# Side-chain substitutions at a nanobody–porin interface

The target is a porin: MNRNIVLITLSSIFAVASVQASELTGGLEIDNKFSAENVADLGTGAKLFVGYEGFGVSAKRNDTKTKEYNFNYTHDFDTFFVKGEYEFVDNRSRVEENGTNNIGANVNKFGITAGTNVMGLFDTSLRLRKDLDDKELNGKKSDITRFDFAVGKQFENVYLNTKVVGQHQKDKRIATVNDTIYNVEARLTFNNIANGFTPYFEAGNEAQFGSDKRNTYGKVGVVFNF

The starting nanobody, numbered sequentially along its chain, is: DVQLVESGGGLVQAGGSLGLSCAASGTLSGVYIMGWYRQAPGKQREMVATSTSAGYTNYADSAKGRFTISRDNAKNTVYLQMNSLKPEDTAVYYCNYNLFGVGRNPRNYWGQGTQVTVSS

This is the structural model for those sequences.
């Protein structure tokens, strides 16, 4: 049912785009996340995205069959921008090897971002996000507050950005080592190779709630856009 | 949203010069690449010159030494000065703005095109 609705909607977007192509943006991203640790969200993902007049929508599917739908709006002021976003993570189709991995809670994510280019030299952005489970799992309904700080700089053929993420989990039921975790990541994007073709590499180090272990991961990806 | 408007095209004799400009309507902030592309009849669109917000420039081999790209970030405007024009420079010239940056959706904006015709 939902897959048919998504396919029909995408077909309708392409039909509208063919009539008004000069004002519509969009593209496809394919990525692969890898790590020595066996953690969630590894593997290949594919994302379609479309933008029009400050609005953006996207749909992504991962190897674990998790689906992510994002709706956002960006407003540009003279020297900064503000973006509001809503994302729905659909875990109902997620597949795990053993049936006891209960990852079936969907997640509603609400975010606001502000950003600017400092003195024409580098980009900055700050995001505050709330991640809310839609049902209780193991006596707990997760509520995460997230903060992102990112800095980016354009060089001749590559854009380099780094990001620090802080997350705080409310209402943990089990004594854990951490209820606040911090992640770091850096990405190189080759955005001056060919118009509409931007491959990238990302590396990061992240923690998990309830664990003192850290995961070092890599990601490679490519964006094709018009 | 942002619209790009090219100007400065026209008819010129071989050996002559033309200046193109492309202005973005609306407010636009962030790190981006501005560029000029061209498409001659029966050919694919090709890059002519690009300029990054950090001041780096790239030129196609056919443009090196004859064309100069420049930009005015305060006006969101990119320019292409074309000197020593040849008949093979005849094409529709398009400007392109590629918006990119942390926290932003990437966007790829194209102008409507302006005709440049170089007579022999």
């Amino acid at each position: 049912m939902n897959r048919n609705i998504v396919l029909i909607t995408l077909s309708s977007i392409f039909a509208v785009a063919s009539v008004q192509a000069s004002e519509l943006t969009g593209g496809l991203e394919i990525d692969n996340k890898f790590s020595a640790e066996n953690v969630a969200d590894l593997g290949t993902g594919a994302k379609l995205f479309v933008g029009y007049e400050g609005f953006g929508v996207s749909a992504k599917r991962n190897d674990t069959k998790t689906k992510e739908y994002n709706f956002n709006y960006t407003h540009d002021f003279d020297t900064f921008f503000v973006k509001g976003e809503y994302e729905f993570v659909d875990n109902r189709s997620r597949v795990e090897e053993n049936g006891t991995n209960n990852i079936g809670a969907n997640v509603n994510k609400f975010g606001i971002t502000a950003g600017t280019n400092v003195m024409g030299l580098f980009d900055t952005s700050l995001r505050l996000r709330k991640d809310l489970d839609d049902k209780e799992l193991n006596g707990k309904k997760s509520d995460i507050t997230r903060f992102d700080f990112a800095v980016g700089k354009q060089f001749e053929n590559v854009y380099l950005n780094t990001k620090v993420v802080g997350q705080h989990q409310k209402d943990k039921r089990i004594a854990t080592v951490n209820d606040t975790i911090y992640n770091v990541e850096a990405r190189l994007t080759f955005n001056n190779i060919a118009n509409g073709f931007t491959p990238y590499f990302e590396a990061g180090n992240e923690a998990q709630f309830g664990s003192d272990k850290r995961n070092t991961y890599g990601k490679v990806g490519v964006v094709f856009n018009f | 949203d942002v619209q790009l408007v090219e100007s400065g095209g026209g008819l010129v004799q071989a050996g002559g010069s033309l200046g193109l400009s492309c202005a973005a309507s609306g407010t636009l902030s962030g790190v981006y690449i501005m560029g000029w592309y061209r498409q001659a009849p029966g050919k694919q669109r090709e890059m002519v010159a690009t300029s990054t917000s950090a001041g780096y420039t790239n030129y196609a081999d056919s443009a090196k030494g004859r064309f100069t790209i420049s930009r005015d970030n305060a006006k969101n405007t990119v320019y292409l000065q074309m000197n020593s024009l040849k008949p093979e420079d005849t094409a529709v010239y398009y400007c392109n703005y590629n918006l990119f940056g942390v926290g932003r959706n990437p966007r790829n904006y194209w102008g409507q095109g302006t005709q440049v015709t170089v007579s022999s």

All structures and outcomes described here are computational predictions, not measurements.

## Across the three binding loops

The first step is S29V+F100L. The binder's Ser29, in CDR1, hydrogen-bonds to target Asp76, and its Phe100, in CDR3, rests against target Tyr159. The variant's predicted grip is tighter than before, and it becomes the baseline. Val29 lies against target Asp76, Thr79 and Phe80, while Leu100 keeps Tyr159 and adds Thr189. A nonpolar side chain plausibly suits the surface near Phe80, although neither substitution can be credited alone.

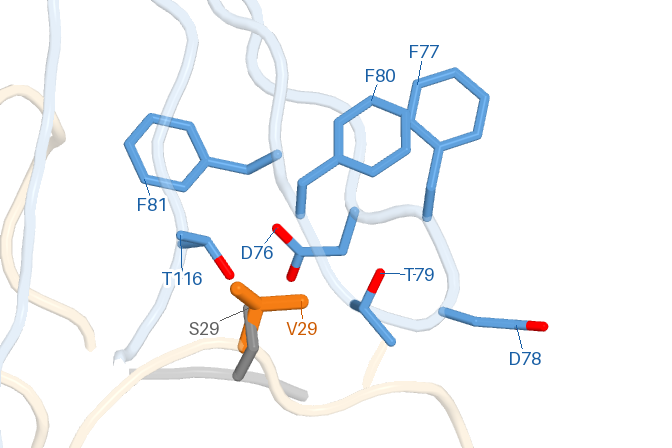
S29V is shown with target Asp76, Thr79 and Phe80, with the old side chain in gray, the new one in orange and target residues in blue. Each close-up shows one of several predicted models, with close polar atoms joined by dashes; the text goes by what most predictions agree on, which may be fewer bonds.

Next, T50I+A54N alters CDR2, where Thr50 hydrogen-bonds to target Asn192 and Ala54 grazes target Leu121. Our model suggests that the pair greatly hinders recognition. Ile50 lacks the hydroxyl for that bond and only brushes Asn192. Asn54 bonds to the target backbone at Gln154 and Phe155, but this apparently cannot offset the losses, which include binder Val31's contacts with target Leu121 and Phe122.

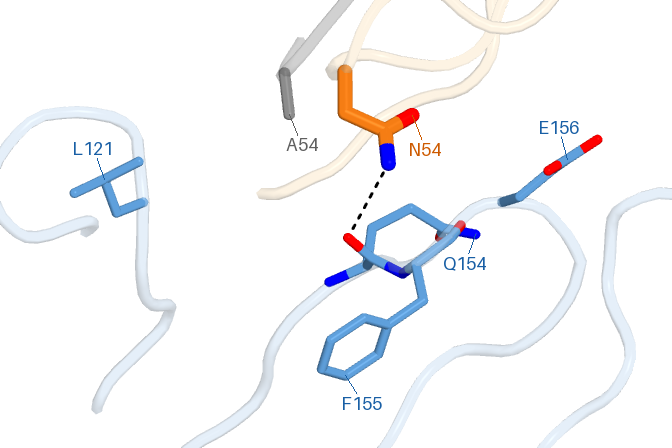
A54N is shown with target Leu121, Gln154, Phe155 and Glu156.

M34V+L100N changes CDR1's Met34, which has no lasting target contact, and Leu100, which lies against target Tyr159 and Thr189. The predicted effect is stronger binding, and the baseline now carries Val29, Val34 and Asn100. Neither new residue touches the target consistently, so the benefit is probably indirect. The binder shifts, and its Asp1 bonds to target His75 and Asp78 while its Val2 meets Asp76. In this pose, binder Val29 sits among target Phe80, Phe81, Gly115, Thr116 and Asp123.

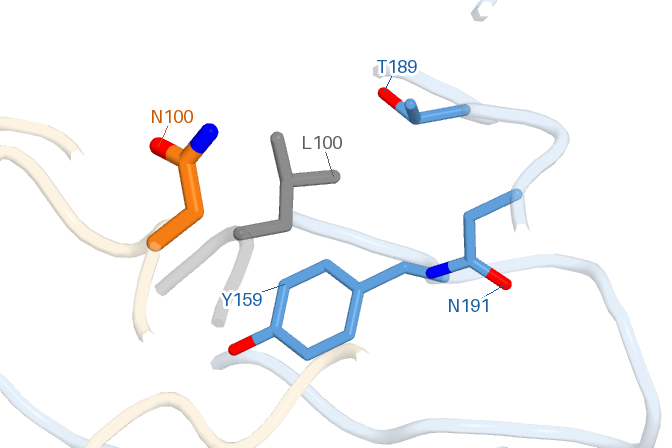
L100N is shown with target Tyr159, Thr189 and Asn191.

L28K+N108L involves two peripheral residues: CDR1's Leu28 skims target Phe77, Asp78, Asn117 and Asp123, and CDR3's Asn108 skims target Thr25. In the prediction, this renders the binder less sticky, and the baseline stands. Lys28 only grazes Asp123, while Leu108 reaches target Asn195 and Asn225. The pose moves and the N-terminal contacts with His75, Asp76 and Asp78 are lost, which may outweigh the new packing.

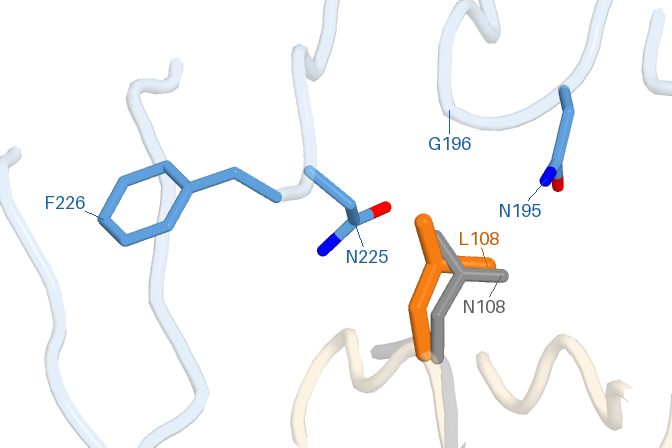
N108L is shown with target Asn195 and Asn225, with the old binder laid onto the new pose.

## Around the target's Phe81 and Asp123

V29K+V102L replaces two binder valines. Val29 occupies the patch around target Phe80 and Phe81, while CDR3's Val102 touches target Asp123, Ala150 and Val151 and bonds through its backbone to Ser125. The variant is predicted to underperform the baseline by a wide margin. Leu102 extends to target Gly152, Tyr159 and Asn161 but loses the backbone bond, and Lys29 merely brushes Asn117. A long, charged side chain seems ill suited to the largely nonpolar patch that valine fills.

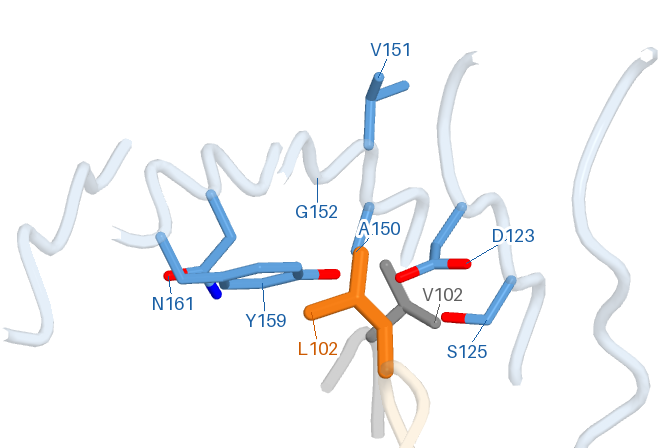
V102L is shown with target Asp123, Ser125, Ala150, Val151, Gly152, Tyr159 and Asn161.

V29K+A54N pairs the same substitution of Val29 with one at Ala54, which in this baseline lies against target Gln154, Phe155 and Glu156. Computed affinity worsens sharply. In a shifted pose, Lys29 bonds to the target backbone at Phe77 and Asp78, and Asn54 to that of Gln154. Both trade close packing for hydrogen bonds, probably a poor exchange where water competes for the same polar groups.

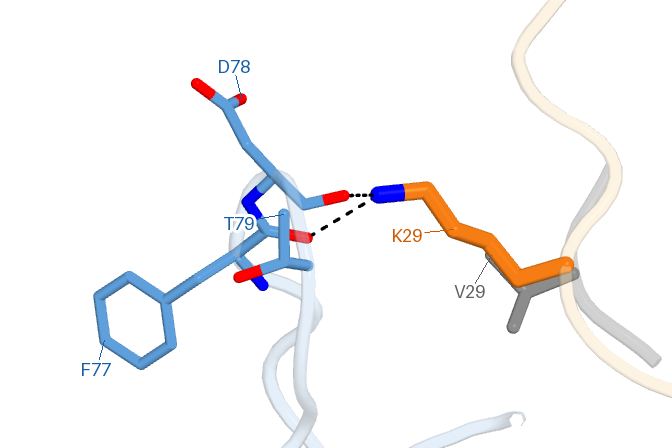
V29K is shown with target Phe77, Asp78 and Thr79, with the old binder laid onto the new pose.

R104Y+N105P falls in CDR3, where Arg104 forms a salt bridge with target Asp76 and leans on Phe81, and Asn105 hydrogen-bonds to target Asn72. The modelled grip is far looser than before. Tyr104 still touches Phe81, adds Thr74 and hydrogen-bonds to Asp76, but it carries no charge. Pro105 rests on Thr74 without bonding to Asn72. Losing both the charge pair and that bond is a plausible cause.

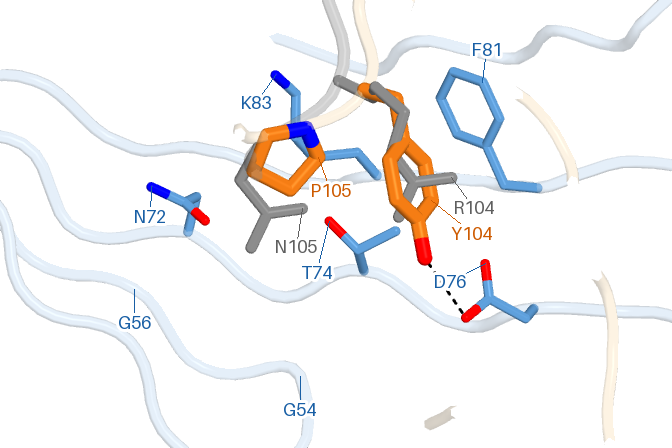
R104Y and N105P are shown with target Asn72, Thr74, Asp76 and Phe81.

## CDR3 and its partners in the other loops

In Y56K+V102Y, the outgoing Tyr56 of CDR2 lies on target Glu156 and Asn157 and makes a backbone bond to Asn192, while Val102 sits by target Asp123, Ala150 and Val151. The model suggests that recognition is severely hindered. Lys56 forms no salt bridge with Glu156 and only grazes Asn192. Tyr102 leaves the valine's site to hydrogen-bond with target Lys163 and Glu185, perhaps because its ring is too large to fit there.

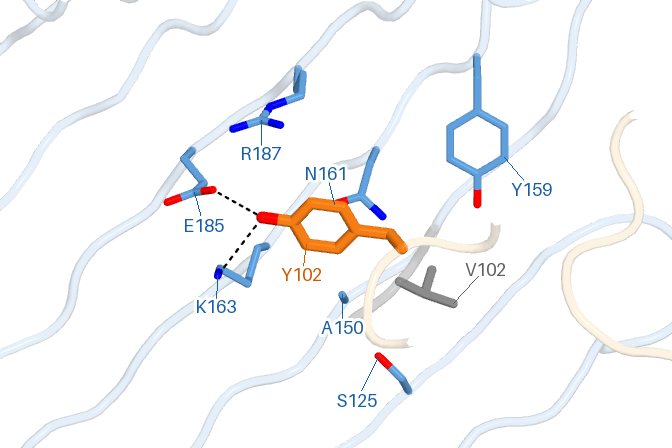
V102Y is shown with target Ala150, Asn161, Lys163 and Glu185.

N58W+R104I removes CDR2's Asn58, which hydrogen-bonds to both the backbone and the side chain of target Asn192, and Arg104, the partner of target Asp76 and Phe81. Binding is expected to become much weaker. The pose shifts, Trp58 finds no stable contact, and Ile104 retains only Phe81. Both replacements tried at position 104 keep that ring contact, which suggests that it is insufficient without the positive charge, though neither is tested alone.

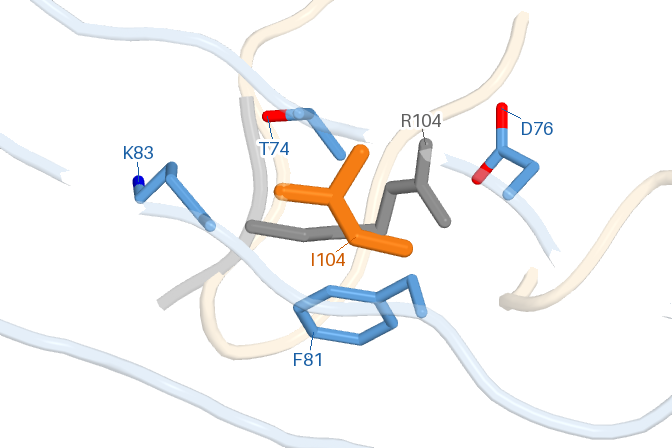
R104I is shown with target Thr74, Asp76, Phe81 and Lys83.

V29K+L99Y combines the replacement of Val29, seated by target Phe80 and Phe81, with that of CDR3's Leu99, which just reaches target Asp76. The modelled binder is far less sticky. The pose changes, Tyr99 holds no contact, and Lys29 bonds to the backbone of target Asp78. With three different partners, lysine has now abandoned the valine's patch and accompanied a large decline, making it a likely common cause.

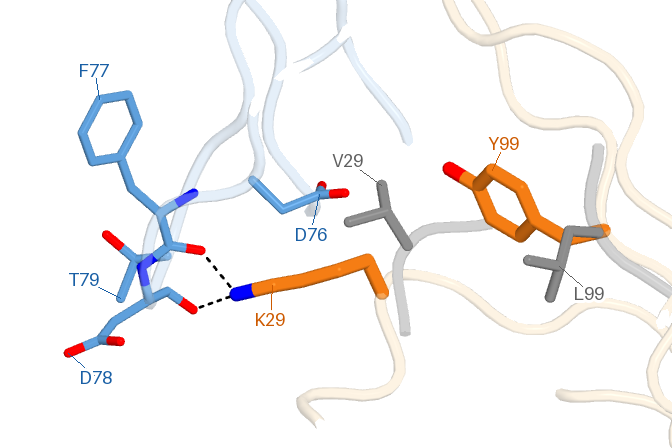
V29K and L99Y are shown with target Asp76, Phe77, Asp78 and Thr79, with the old binder laid onto the new pose.

## CDR2 and the target's Glu156 and Asn192 loops

T52D+Y56D changes two CDR2 residues that both touch target Glu156 and Asn192. Thr52 also meets target Gln154 and bonds to the Glu156 backbone, and Tyr56 also covers Asn157. The variant appears, in the model, to fall far short of the baseline. Both aspartates only graze Asn192, and binder Thr50 loses its bond to that residue. Repulsion between the new carboxylates and Glu156 is a reasonable explanation, along with the loss of the tyrosine's broad surface.

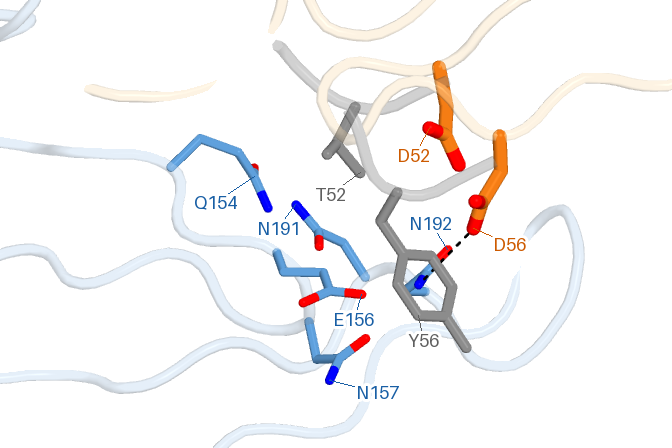
T52D and Y56D are shown with target Gln154, Glu156, Asn157 and Asn192.

G30N+Y56F alters CDR1's Gly30, whose backbone bonds to target Asp123, and removes the hydroxyl from Tyr56, which lies on target Glu156 and Asn157. Predicted affinity worsens. Phe56 preserves the tyrosine's contacts, whereas Asn30 touches Asp123 without the backbone bond, and the N-terminal contacts disappear. The loop may need glycine's conformational freedom, although a role for the hydroxyl cannot be excluded.

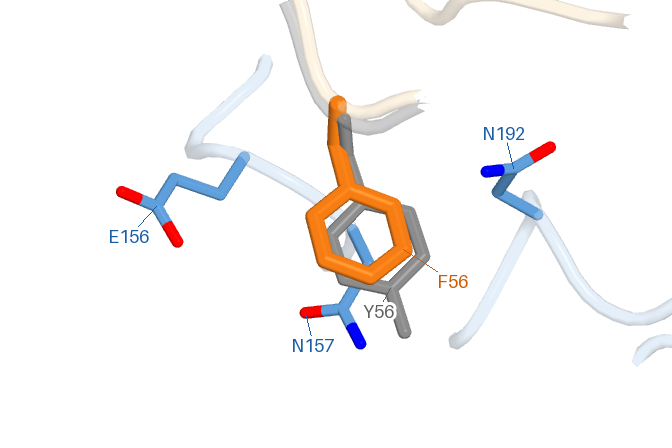
Y56F is shown with target Glu156, Asn157 and Asn192.

A54N+P106N replaces Ala54, tucked against target Gln154, Phe155 and Glu156, and CDR3's Pro106, which rests on target Phe49. The computed grip is much looser. The binder moves, Asn54 again bonds to the Gln154 backbone, and Asn106 makes no lasting contact. All three variants containing Asn54 fare poorly, so a small nonpolar residue probably suits this position better. Losing proline's rigidity and its contact with the aromatic ring may add to the cost.

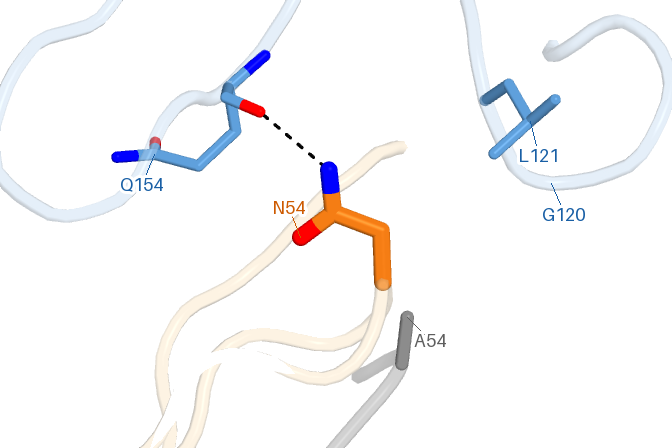
A54N is shown with target Gly120, Leu121 and Gln154, with the old binder laid onto the new pose.

S51P+Y56F changes CDR2's Ser51, which brushes target Asn192, together with Tyr56 on target Glu156 and Asn157. Our model suggests that recognition suffers greatly. Neither new residue keeps a target contact, and binder Ile33 and Thr50 also let go of Asn192. Because Phe56 stays in place when paired with Asn30, the likelier explanation is that proline distorts the backbone leading into the loop.

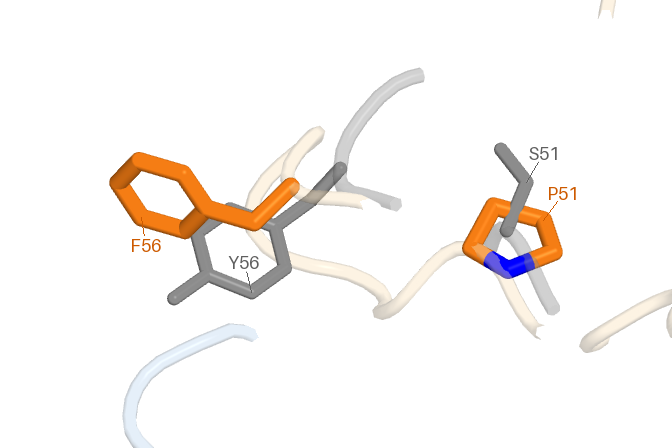
Y56F and S51P are shown with the old binder laid onto the new pose and no target residue close enough to draw.

## What the target wants from a binder

The best design is the baseline from the third step, carrying S29V, M34V and F100N. It is predicted to bind far better than the starting nanobody, and its interface is modelled with confidence.

Its sequence is: DVQLVESGGGLVQAGGSLGLSCAASGTLVGVYIVGWYRQAPGKQREMVATSTSAGYTNYADSAKGRFTISRDNAKNTVYLQMNSLKPEDTAVYYCNYNLNGVGRNPRNYWGQGTQVTVSS

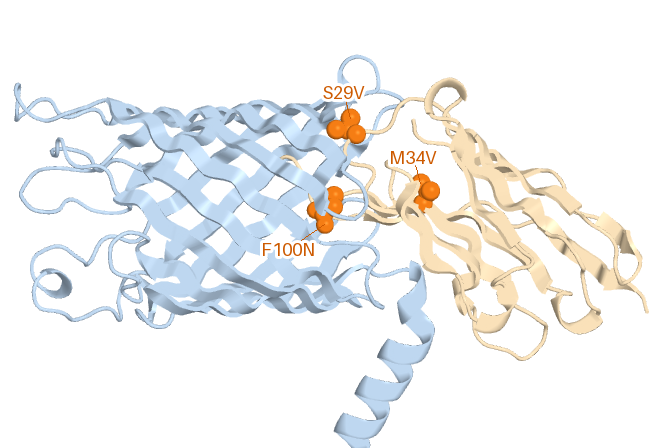
The final complex is shown with the target in pale blue, the binder in pale orange and the side chains that differ from the start as orange spheres.

Because every step pairs two substitutions, the preferences at individual positions are inferences. In CDR1, the predictions favor a compact nonpolar residue at 29, against target Phe80 and Phe81, and glycine at 30, beside Asp123. In CDR2, they favor Thr50 and Asn58 as hydrogen-bond partners for target Asn192, with Thr52, a small Ala54 and an aromatic Tyr56 along the target's Gln154 to Asn157 segment.

In CDR3, they favor valine at 102 by target Ala150 and Val151, arginine at 104 for Asp76, asparagine at 105 for Asn72, and proline at 106 for Phe49. Position 100 need not touch the target. The contacts of binder Asp1 and Val2 with target His75, Asp76 and Asp78 also seem worth preserving, as many poorer variants lose them.

The predictions disfavor lysine at 29, asparagine at 54, proline at 51, charged residues at 52 or 56, and larger side chains at 102. Across these steps, a new hydrogen bond rarely appears to compensate for lost packing or a lost salt bridge.